# Mutating a nanobody against an Ssb-like protein

Our target is the single-stranded DNA binding protein Ssb-like OB fold domain-containing protein from the TACK group.

Target sequence: MYGQGKKPMKLNDLRPGMEHVNLRVKLVSLEEPREVETSYGITHVLVEGLVEDDSGKMGLTVWNERIEQLGRVKVGENVELKDCFVTSFKGVLSVNVGRDSEISTSDSANES

Starting nanobody, numbered sequentially along the chain: ELQLVESGGGLVQAGGSLTVSCAASGFTFSNYDMGWSRQAPGKERELVAGISTLDRTTYADTVKGRFTISRDNAKNTLYLQMNSLKPEDTAMYYCARVEPYPRFGTEDIYWGQGTQVTVSG

In silico complex, binder last:
């Protein structure tokens, strides 16, 4: 059972393919923005990072226009991730902040 | 559960038109890039067209100007409009969901069952 917009889950509760996931995590690291191109020739801009809570650590990917929300958070802060989706590659999970997702801090009242 | 179900294939005369569609379910359609690939008997599967979450499109050179990919996020449906069809377009056409893993330099592609398009003449 995953959190469907009610209460935050822990990273260790996440499973591949979960959607509409809400998390409260520490932002451990962020890499520089980069472009990637898929086999279908589609280009995305993304920022990769690492998050953690008391249950573990997990990769983070922030996609396209959602990267602008990173301007309101700092590495080392606790952040709220809303409406994310979980992907897996060879058992390695990643939390994705995509089209319908949101990333914010306890100071998130300054923007929507 | 994730499903991609193609339909709309059939037999069509060279020079004709056909639209194939893909009904998607079990995932948030709007969060994923989608595409069409095709496989003719005895040949490897090849890319036909792709469409991003922001409706940017790509096409294989062999279909540019003849085929149009589109998506309707409200209906969770992907389309491929094929015009000026040639016998060389005869293939099984597959809907694809693309799941990139940039950290690992790779991607997974989830395929539908396919719909057969046969162009005669």
């Amino acid at each position: 059972m995953y959190g469907q917009g009610k209460k935050p889950m822990k990273l260790n509760d996440l499973r591949p393919g979960m959607e509409h996931v809400n998390l409260r995590v520490k932002l451990v690291s962020l890499e520089e923005p980069r472009e990637v191109e898929t086999s279908y020739g589609i280009t995305h801009v993304l920022v990769e990072g690492l998050v953690e809570d008391d249950s573990g650590k997990m990769g983070l990917t922030v996609w396209n226009e959602r990267i602008e929300q990173l301007g309101r958070v700092k590495v080392g802060e606790n952040v709220e991730l809303k409406d994310c989706f979980v992907t897996s590659f060879k058992g390695v999970l990643s939390v994705n902040v995509g089209r319908d997702s949101e990333i914010s801090t306890s100071d998130s009242a300054n923007e929507s | 559960e994730l499903q991609l179900v193609e339909s709309g294939g059939g037999l069509v005369q060279a020079g004709g038109s056909l639209t194939v569609s893909c009904a998607a379910s079990g995932f948030t359609f709007s969060n994923y890039d989608m595409g069409w690939s095709r496989q003719a008997p005895g040949k490897e599967r090849e890319l036909v067209a792709g469409i991003s979450t922001l409706d940017r499109t790509t096409y294989a050179d062999t279909v540019k100007g003849r085929f149009t990919i589109s998506r309707d996020n409200a209906k969770n449906t992907l389309y491929l409009q094929m015009n000026s069809l040639k016998p060389e377009d005869t293939a099984m056409y597959y809907c694809a969901r693309v799941e990139p893993y940039p950290r690992f330099g790779t991607e997974d592609i989830y395929w539908g069952q396919g719909t057969q398009v046969t162009v005669s003449g």

All the structures and outcomes here are computed predictions, and none has been tested at the bench.

## Trial 1: Asp33Asn

We begin in the binder's CDR1, where Asp33 rests against target Ile42 and His44 and hydrogen-bonds to that histidine. Under Asp33Asn, predicted affinity goes down sharply. The variant cannot be placed reliably, so we have no new contacts to read. Since asparagine is nearly the same size, the carboxylate probably matters.

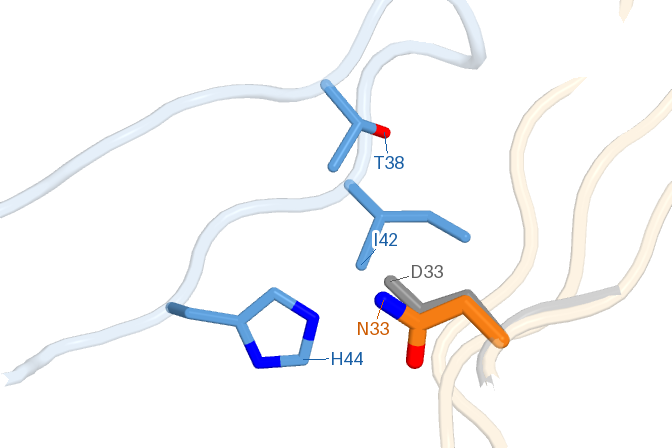
Asp33Asn overlaid on the earlier pose, with the old side chain gray, the new one orange, and target Thr38, Ile42 and His44 blue. Dashes in these pictures mark polar contacts in a single prediction; a bond that most other predictions lack is treated as absent in the text.

## Trial 2: Glu99Ile

In CDR3, Glu99 lies against target Thr87. The predicted effect of Glu99Ile on binding is an improvement, and this becomes the running best. Isoleucine only grazes Thr87, but binder Tyr32 now reaches it, and binder Pro100 meets target Thr38. The benefit may come from removing a charge that had no partner.

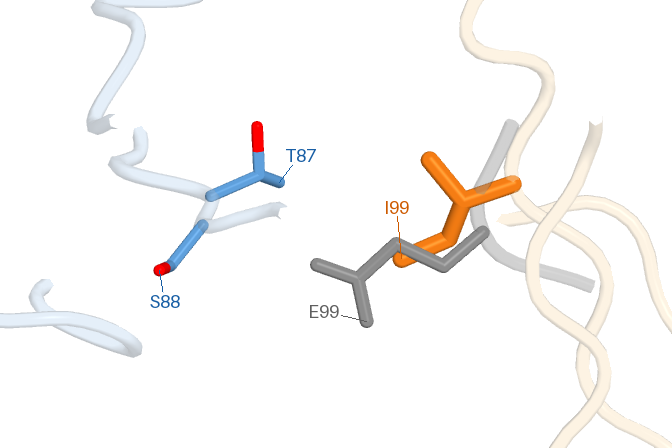
Glu99Ile beside target Thr87 and Ser88.

## Trial 3: Tyr101Leu

Further along CDR3, Tyr101 touches target Ser88 and Phe89 and hydrogen-bonds to the serine's backbone. Carrying Tyr101Leu, the binder is predicted to bind like the running best, which stays in place. Leucine keeps only the Phe89 contact, suggesting that the hydrogen bond is dispensable.

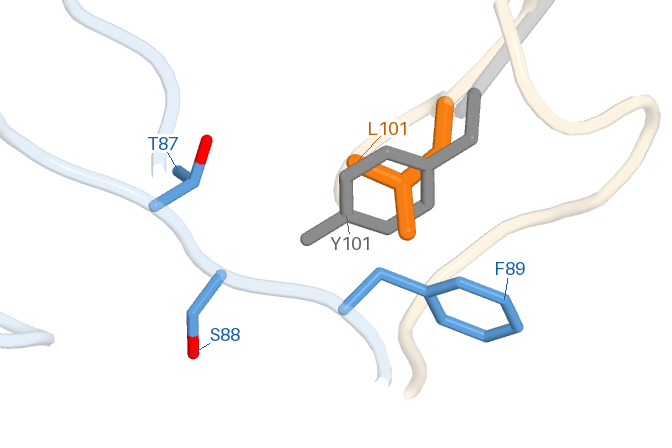
Tyr101Leu with target Thr87, Ser88 and Phe89.

## Trial 4: Ala96Tyr

At the base of CDR3, Ala96 sits against target Tyr40. The Ala96Tyr change seems to hurt predicted binding, so alanine stays. The new ring still touches Tyr40, but binder Ser37 and Thr58 both lose their hydrogen bonds to that residue. The extra bulk probably unseats it.

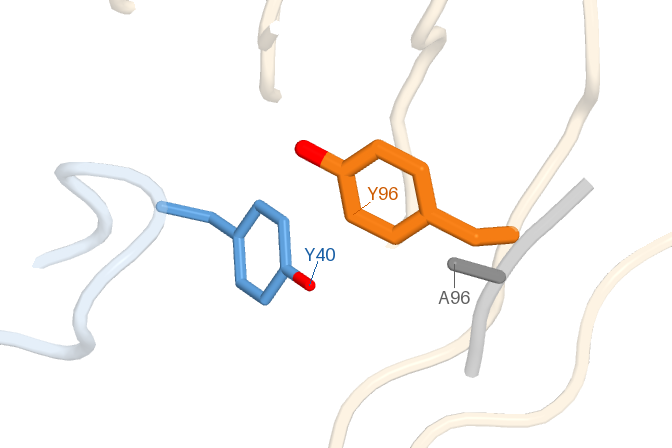
Ala96Tyr next to target Tyr40.

## Trial 5: Gly35Trp + Arg103Lys

Gly35 in CDR1 hardly reaches target Tyr40. Arg103 in CDR3 forms a salt bridge with target Glu48 and a hydrogen bond to the backbone of target Gly49. Under this pair, modelled affinity goes down. Tryptophan meets Tyr40, but binder Ser37 loses its bond there, and lysine keeps neither of arginine's links. Either mutation could be responsible.

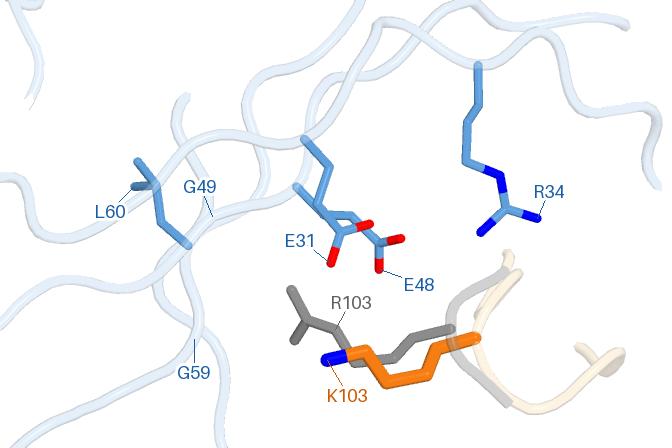
Arg103Lys near target Arg34, Glu48 and Gly49.

## Trial 6: Gly50Lys + Ile51Val

In CDR2, Gly50 brushes target Tyr40 and Ile42, while Ile51 brushes only the latter. The computed effect of the pair is a large reduction in binding. Valine remains peripheral. Lysine presses on both target residues and bonds to the Tyr40 backbone, while binder Thr58 loses its hold on this loop. Crowding by lysine is plausible, though we cannot separate the mutations.

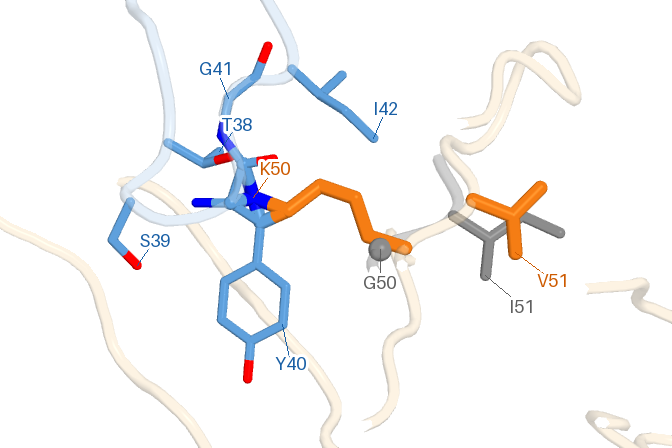
Gly50Lys + Ile51Val along target Thr38 through Ile42.

## Trial 7: Pro100Leu + Tyr101Leu

Back in CDR3, Pro100 touches target Val36, Thr38 and Trp63, and Tyr101 touches target Ser88 and Phe89. Carrying both leucines, the binder is predicted to bind better than the running best, so both go forward with Glu99Ile.

Leu100 keeps proline's partners and adds target His44, Leu101 keeps Phe89, and binder Ile99 now settles against target Trp63 and Phe85. Recall that Tyr101Leu alone is neutral. That points to Leu100, perhaps helped by its neighbour, filling this largely nonpolar patch more fully.

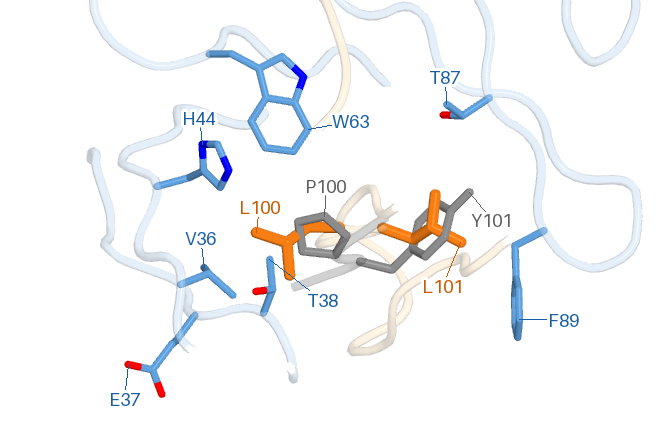
Pro100Leu + Tyr101Leu with target Val36, Thr38, His44, Trp63 and Phe89.

## Trial 8: Thr58Val + Leu101Phe

Thr58 in CDR2 hydrogen-bonds to the backbone of target Tyr40 and touches the adjoining Gly41; binder Leu101 rests on target Phe89. This double change seems to do nothing to predicted binding and is not kept. Valine loses the bond but gains target Ile42, while phenylalanine adds target Ser88. New packing may offset the missing bond.

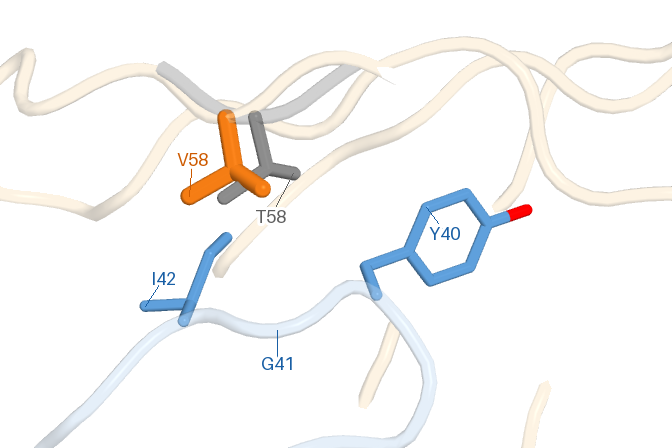
Thr58Val beside target Tyr40, Gly41 and Ile42.

## Trial 9: Asn31Asp + Thr58Asp

Asn31 in CDR1 lies on target Phe85, and binder Thr58 holds target Tyr40 and Gly41. Under the two aspartates, expected affinity goes down steeply. Asp31 sits close to target Asp100, and Asp58 loses the backbone bond to Tyr40. Charge repulsion and the missing hydroxyl could both contribute.

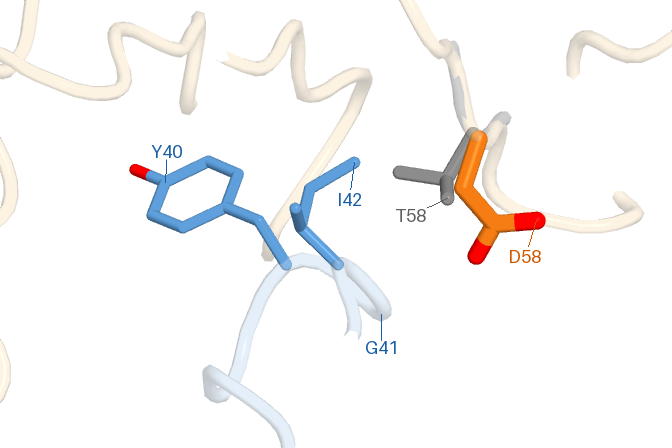
Thr58Asp beside target Tyr40, Gly41 and Ile42.

## Trial 10: Leu54Arg + Val98Leu

Leu54 in CDR2 skims target Glu65, while Val98 in CDR3 fits against target Thr38 and Tyr40. Judged against the running best, the predicted effect is a large reduction in binding. Arginine forms a salt bridge with Glu65, but also approaches the target's positive Arg66 and Arg99. Leu98 keeps valine's partners, yet binder Ala96 loses Tyr40. We may be seeing repulsion, crowding or both.

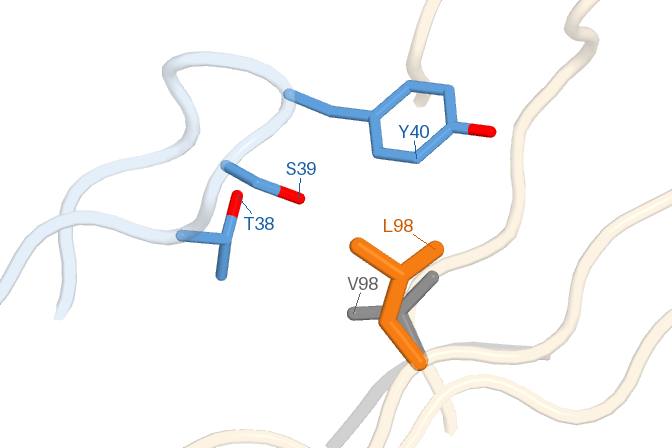
Val98Leu with target Thr38, Ser39 and Tyr40.

## Trial 11: Thr28Tyr + Pro102Leu

Thr28 in CDR1 hydrogen-bonds to target Glu19 and His20. Pro102 in CDR3 touches target Leu46 and Glu48, and its backbone bonds to target Arg34. Carrying both mutations, the binder is expected to bind worse. Both new side chains find packing partners, but threonine's side-chain bonds and the bond to Arg34 disappear. The packing apparently fails to repay those losses.

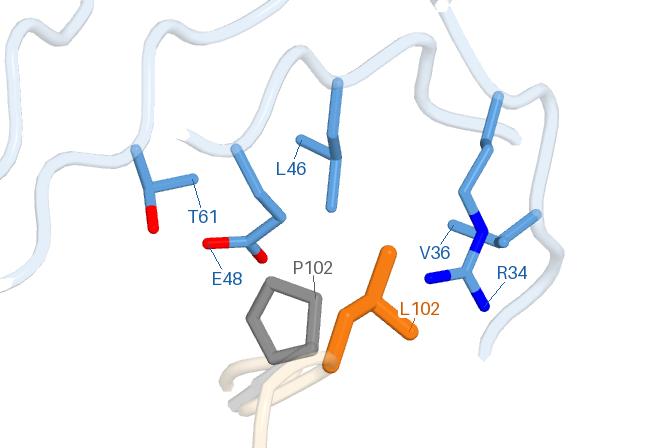
Pro102Leu among target Arg34, Val36, Leu46 and Glu48.

## Trial 12: Phe104Pro + Thr106Glu

Both of these CDR3 residues lean on target Phe89, and Phe104 also reaches target Val92. The change seems to hurt modelled binding badly. Proline gives up both of phenylalanine's contacts and may reshape the loop, while glutamate puts a charge against Phe89. Either could be costly on such a nonpolar surface.

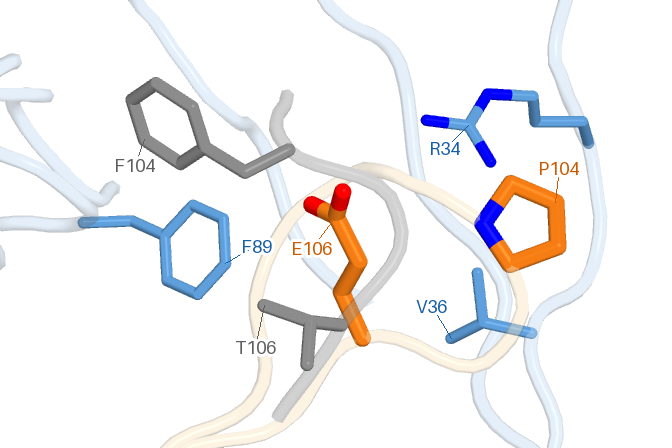
Phe104Pro + Thr106Glu near target Arg34, Val36 and Phe89, with the old binder overlaid on the new pose.

## Trial 13: Asn31Met + Tyr32Val

In CDR1, Asn31 and Tyr32 share target Phe85. Under this pair, predicted affinity goes down. Methionine still touches Phe85, but valine finds no stable partner, and binder Ile99 loses target Trp63 and Phe85. Removing the aromatic ring may be the cause, although this trial doesn't isolate it.

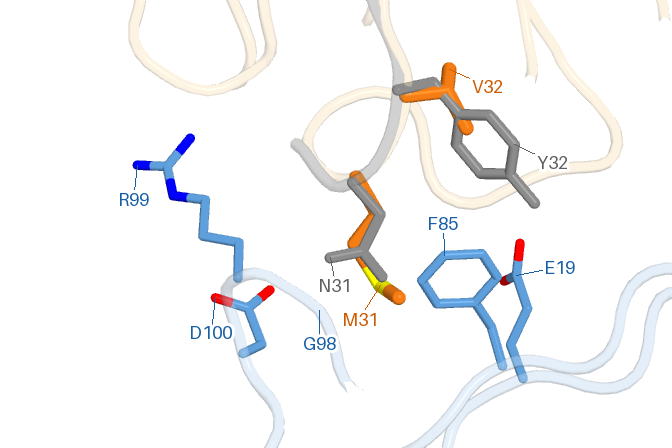
Asn31Met + Tyr32Val near target Glu19, Phe85 and Asp100.

## Trial 14: Asn31Glu

Now binder Asn31, lying on target Phe85, changes alone. The computed effect of Asn31Glu is a reduction in binding. Glutamate keeps Phe85 and even hydrogen-bonds to the backbone of target Arg99 and Asp100. But like aspartate earlier, it brings negative charge near Asp100, which probably outweighs those bonds.

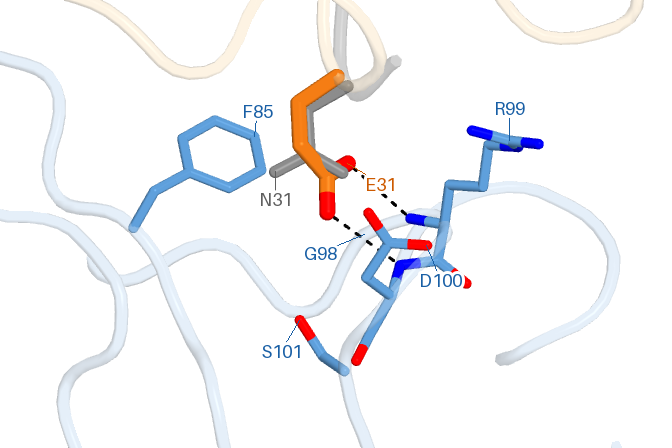
Asn31Glu with target Phe85, Gly98, Arg99 and Asp100.

## Trial 15: Thr58Val + Ile99Ala

Binder Thr58 holds target Tyr40 and Gly41, and binder Ile99 lies against target Trp63 and Phe85. Carrying this pair, the binder is predicted to bind worse than the running best. Valine shifts to target Ile42, and alanine makes no lasting contact. Since Thr58Val is tolerated alongside Leu101Phe, the shortened Ile99 is the likelier cause, though that remains unproven.

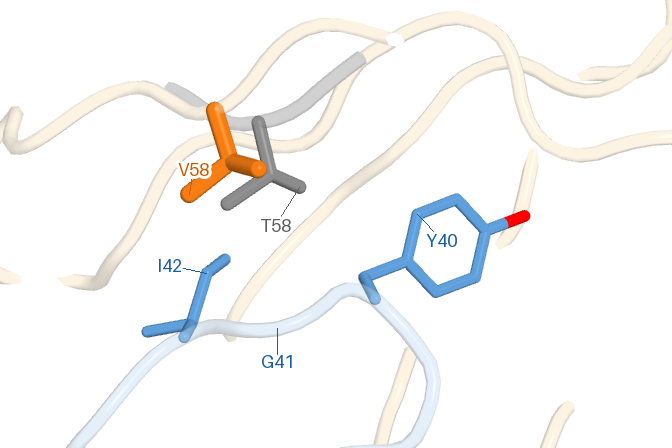
Thr58Val with target Tyr40, Gly41 and Ile42.

## Trial 16: Asp33Leu

We return to binder Asp33, which touches target Ile42 and hydrogen-bonds to target His44. The Asp33Leu change seems to hurt predicted binding severely. Leucine touches both residues and adds target Thr38, but cannot make the bond. Together with Asp33Asn, this suggests that neither similar shape nor extra packing replaces the carboxylate.

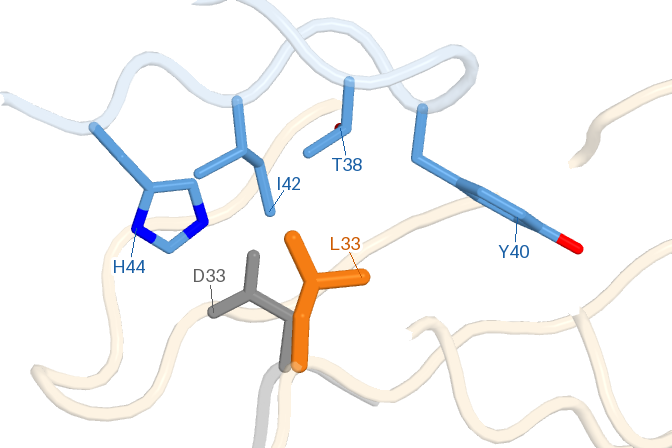
Asp33Leu among target Thr38, Tyr40, Ile42 and His44.

## Trial 17: Thr106Val

Thr106 in CDR3 rests on target Phe89. Under Thr106Val, modelled affinity holds steady, and the running best is unchanged. Valine has much the same shape and keeps the contact, so the hydroxyl appears unnecessary.

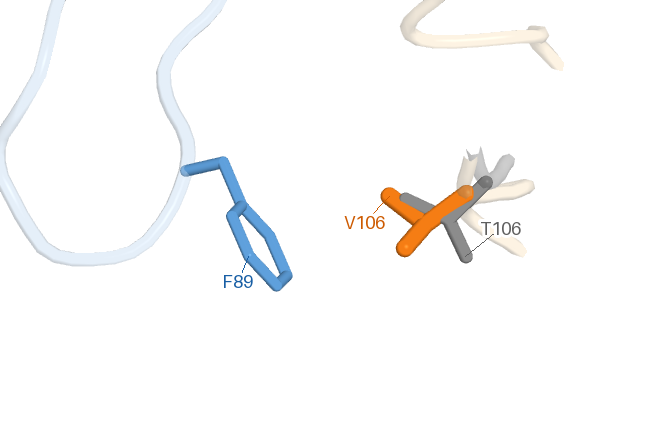
Thr106Val beside target Phe89.

## Trial 18: Thr106Asp

The same binder threonine, against target Phe89, now becomes aspartate. The predicted effect is a large reduction in binding. The contact survives, so contacts alone explain little. Probably it is costly to strip water from a carboxylate beside an aromatic ring, which also fits the earlier pair containing Thr106Glu.

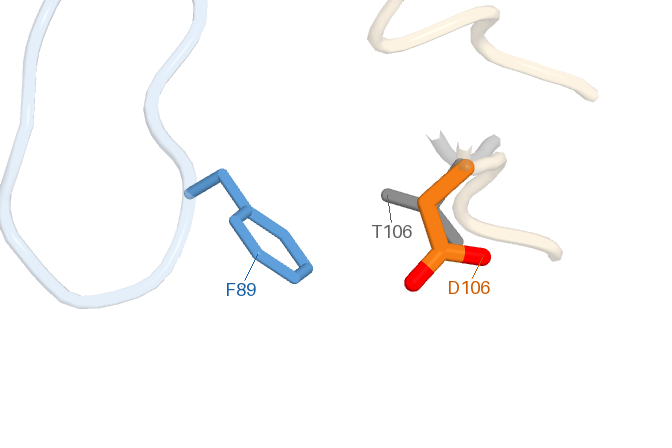
Thr106Asp beside target Phe89.

## Trial 19: Ile51Leu + Leu54Asp

In CDR2, Ile51 only grazes target Ile42, and Leu54 only grazes target Glu65. Carrying both mutations, the binder is predicted to bind better than the running best, and both are kept. Leu51 remains marginal and Asp54 just reaches target Arg99, so contacts don't explain the gain. A negative charge may suit the nearby target arginines, consistent with the decline in the pair containing Leu54Arg, but neither mutation is tested alone.

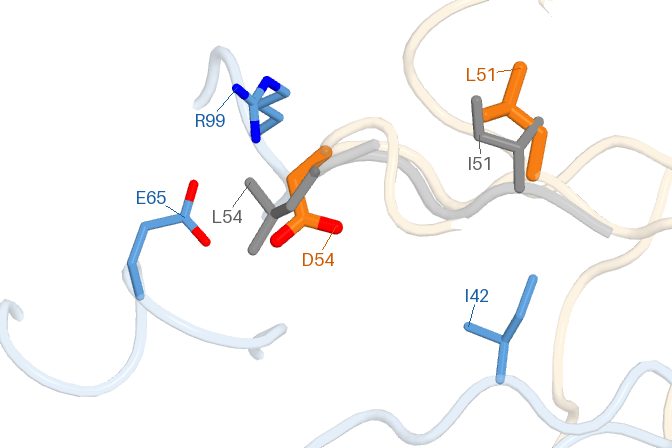
Ile51Leu + Leu54Asp near target Ile42, Glu65 and Arg99.

## Ile51Leu + Leu54Asp + Glu99Ile + Pro100Leu + Tyr101Leu

The overall best design carries these five mutations and is predicted to bind far better than the starting nanobody, with a confidently modelled interface.

Final sequence: ELQLVESGGGLVQAGGSLTVSCAASGFTFSNYDMGWSRQAPGKERELVAGLSTDDRTTYADTVKGRFTISRDNAKNTLYLQMNSLKPEDTAMYYCARVILLPRFGTEDIYWGQGTQVTVSG

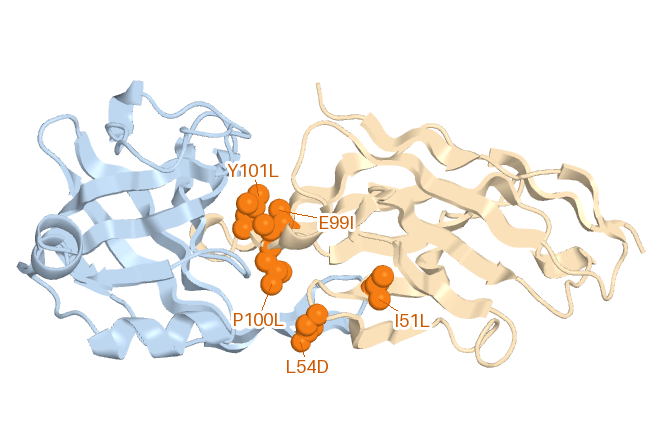
The whole final complex, with the target pale blue, the binder pale orange and the mutated side chains as orange spheres.

So what does this target want? The predictions favor a nonpolar stretch in CDR3: Ile99 and Leu100 around target Trp63, and Leu101 and Phe104 on target Phe89. Binder position 101 also accepts an aromatic ring, and 106 accepts threonine or valine.

Around that stretch, they favor specific partners, most clearly binder Asp33 with target His44. Paired mutations give more tentative support for keeping the binder's Thr28 hydroxyl, Tyr32 ring, Pro102 and salt-bridging Arg103, and for combining Leu51 with Asp54.

They disfavor negative charge at binder positions 31 and 106, and possibly positive charge at 54. They also favor leaving room for target Tyr40, with a small residue at binder position 96 and probably no added bulk at 35, 50 or 98, so that it stays seated within hydrogen-bonding reach of binder Ser37 and Thr58.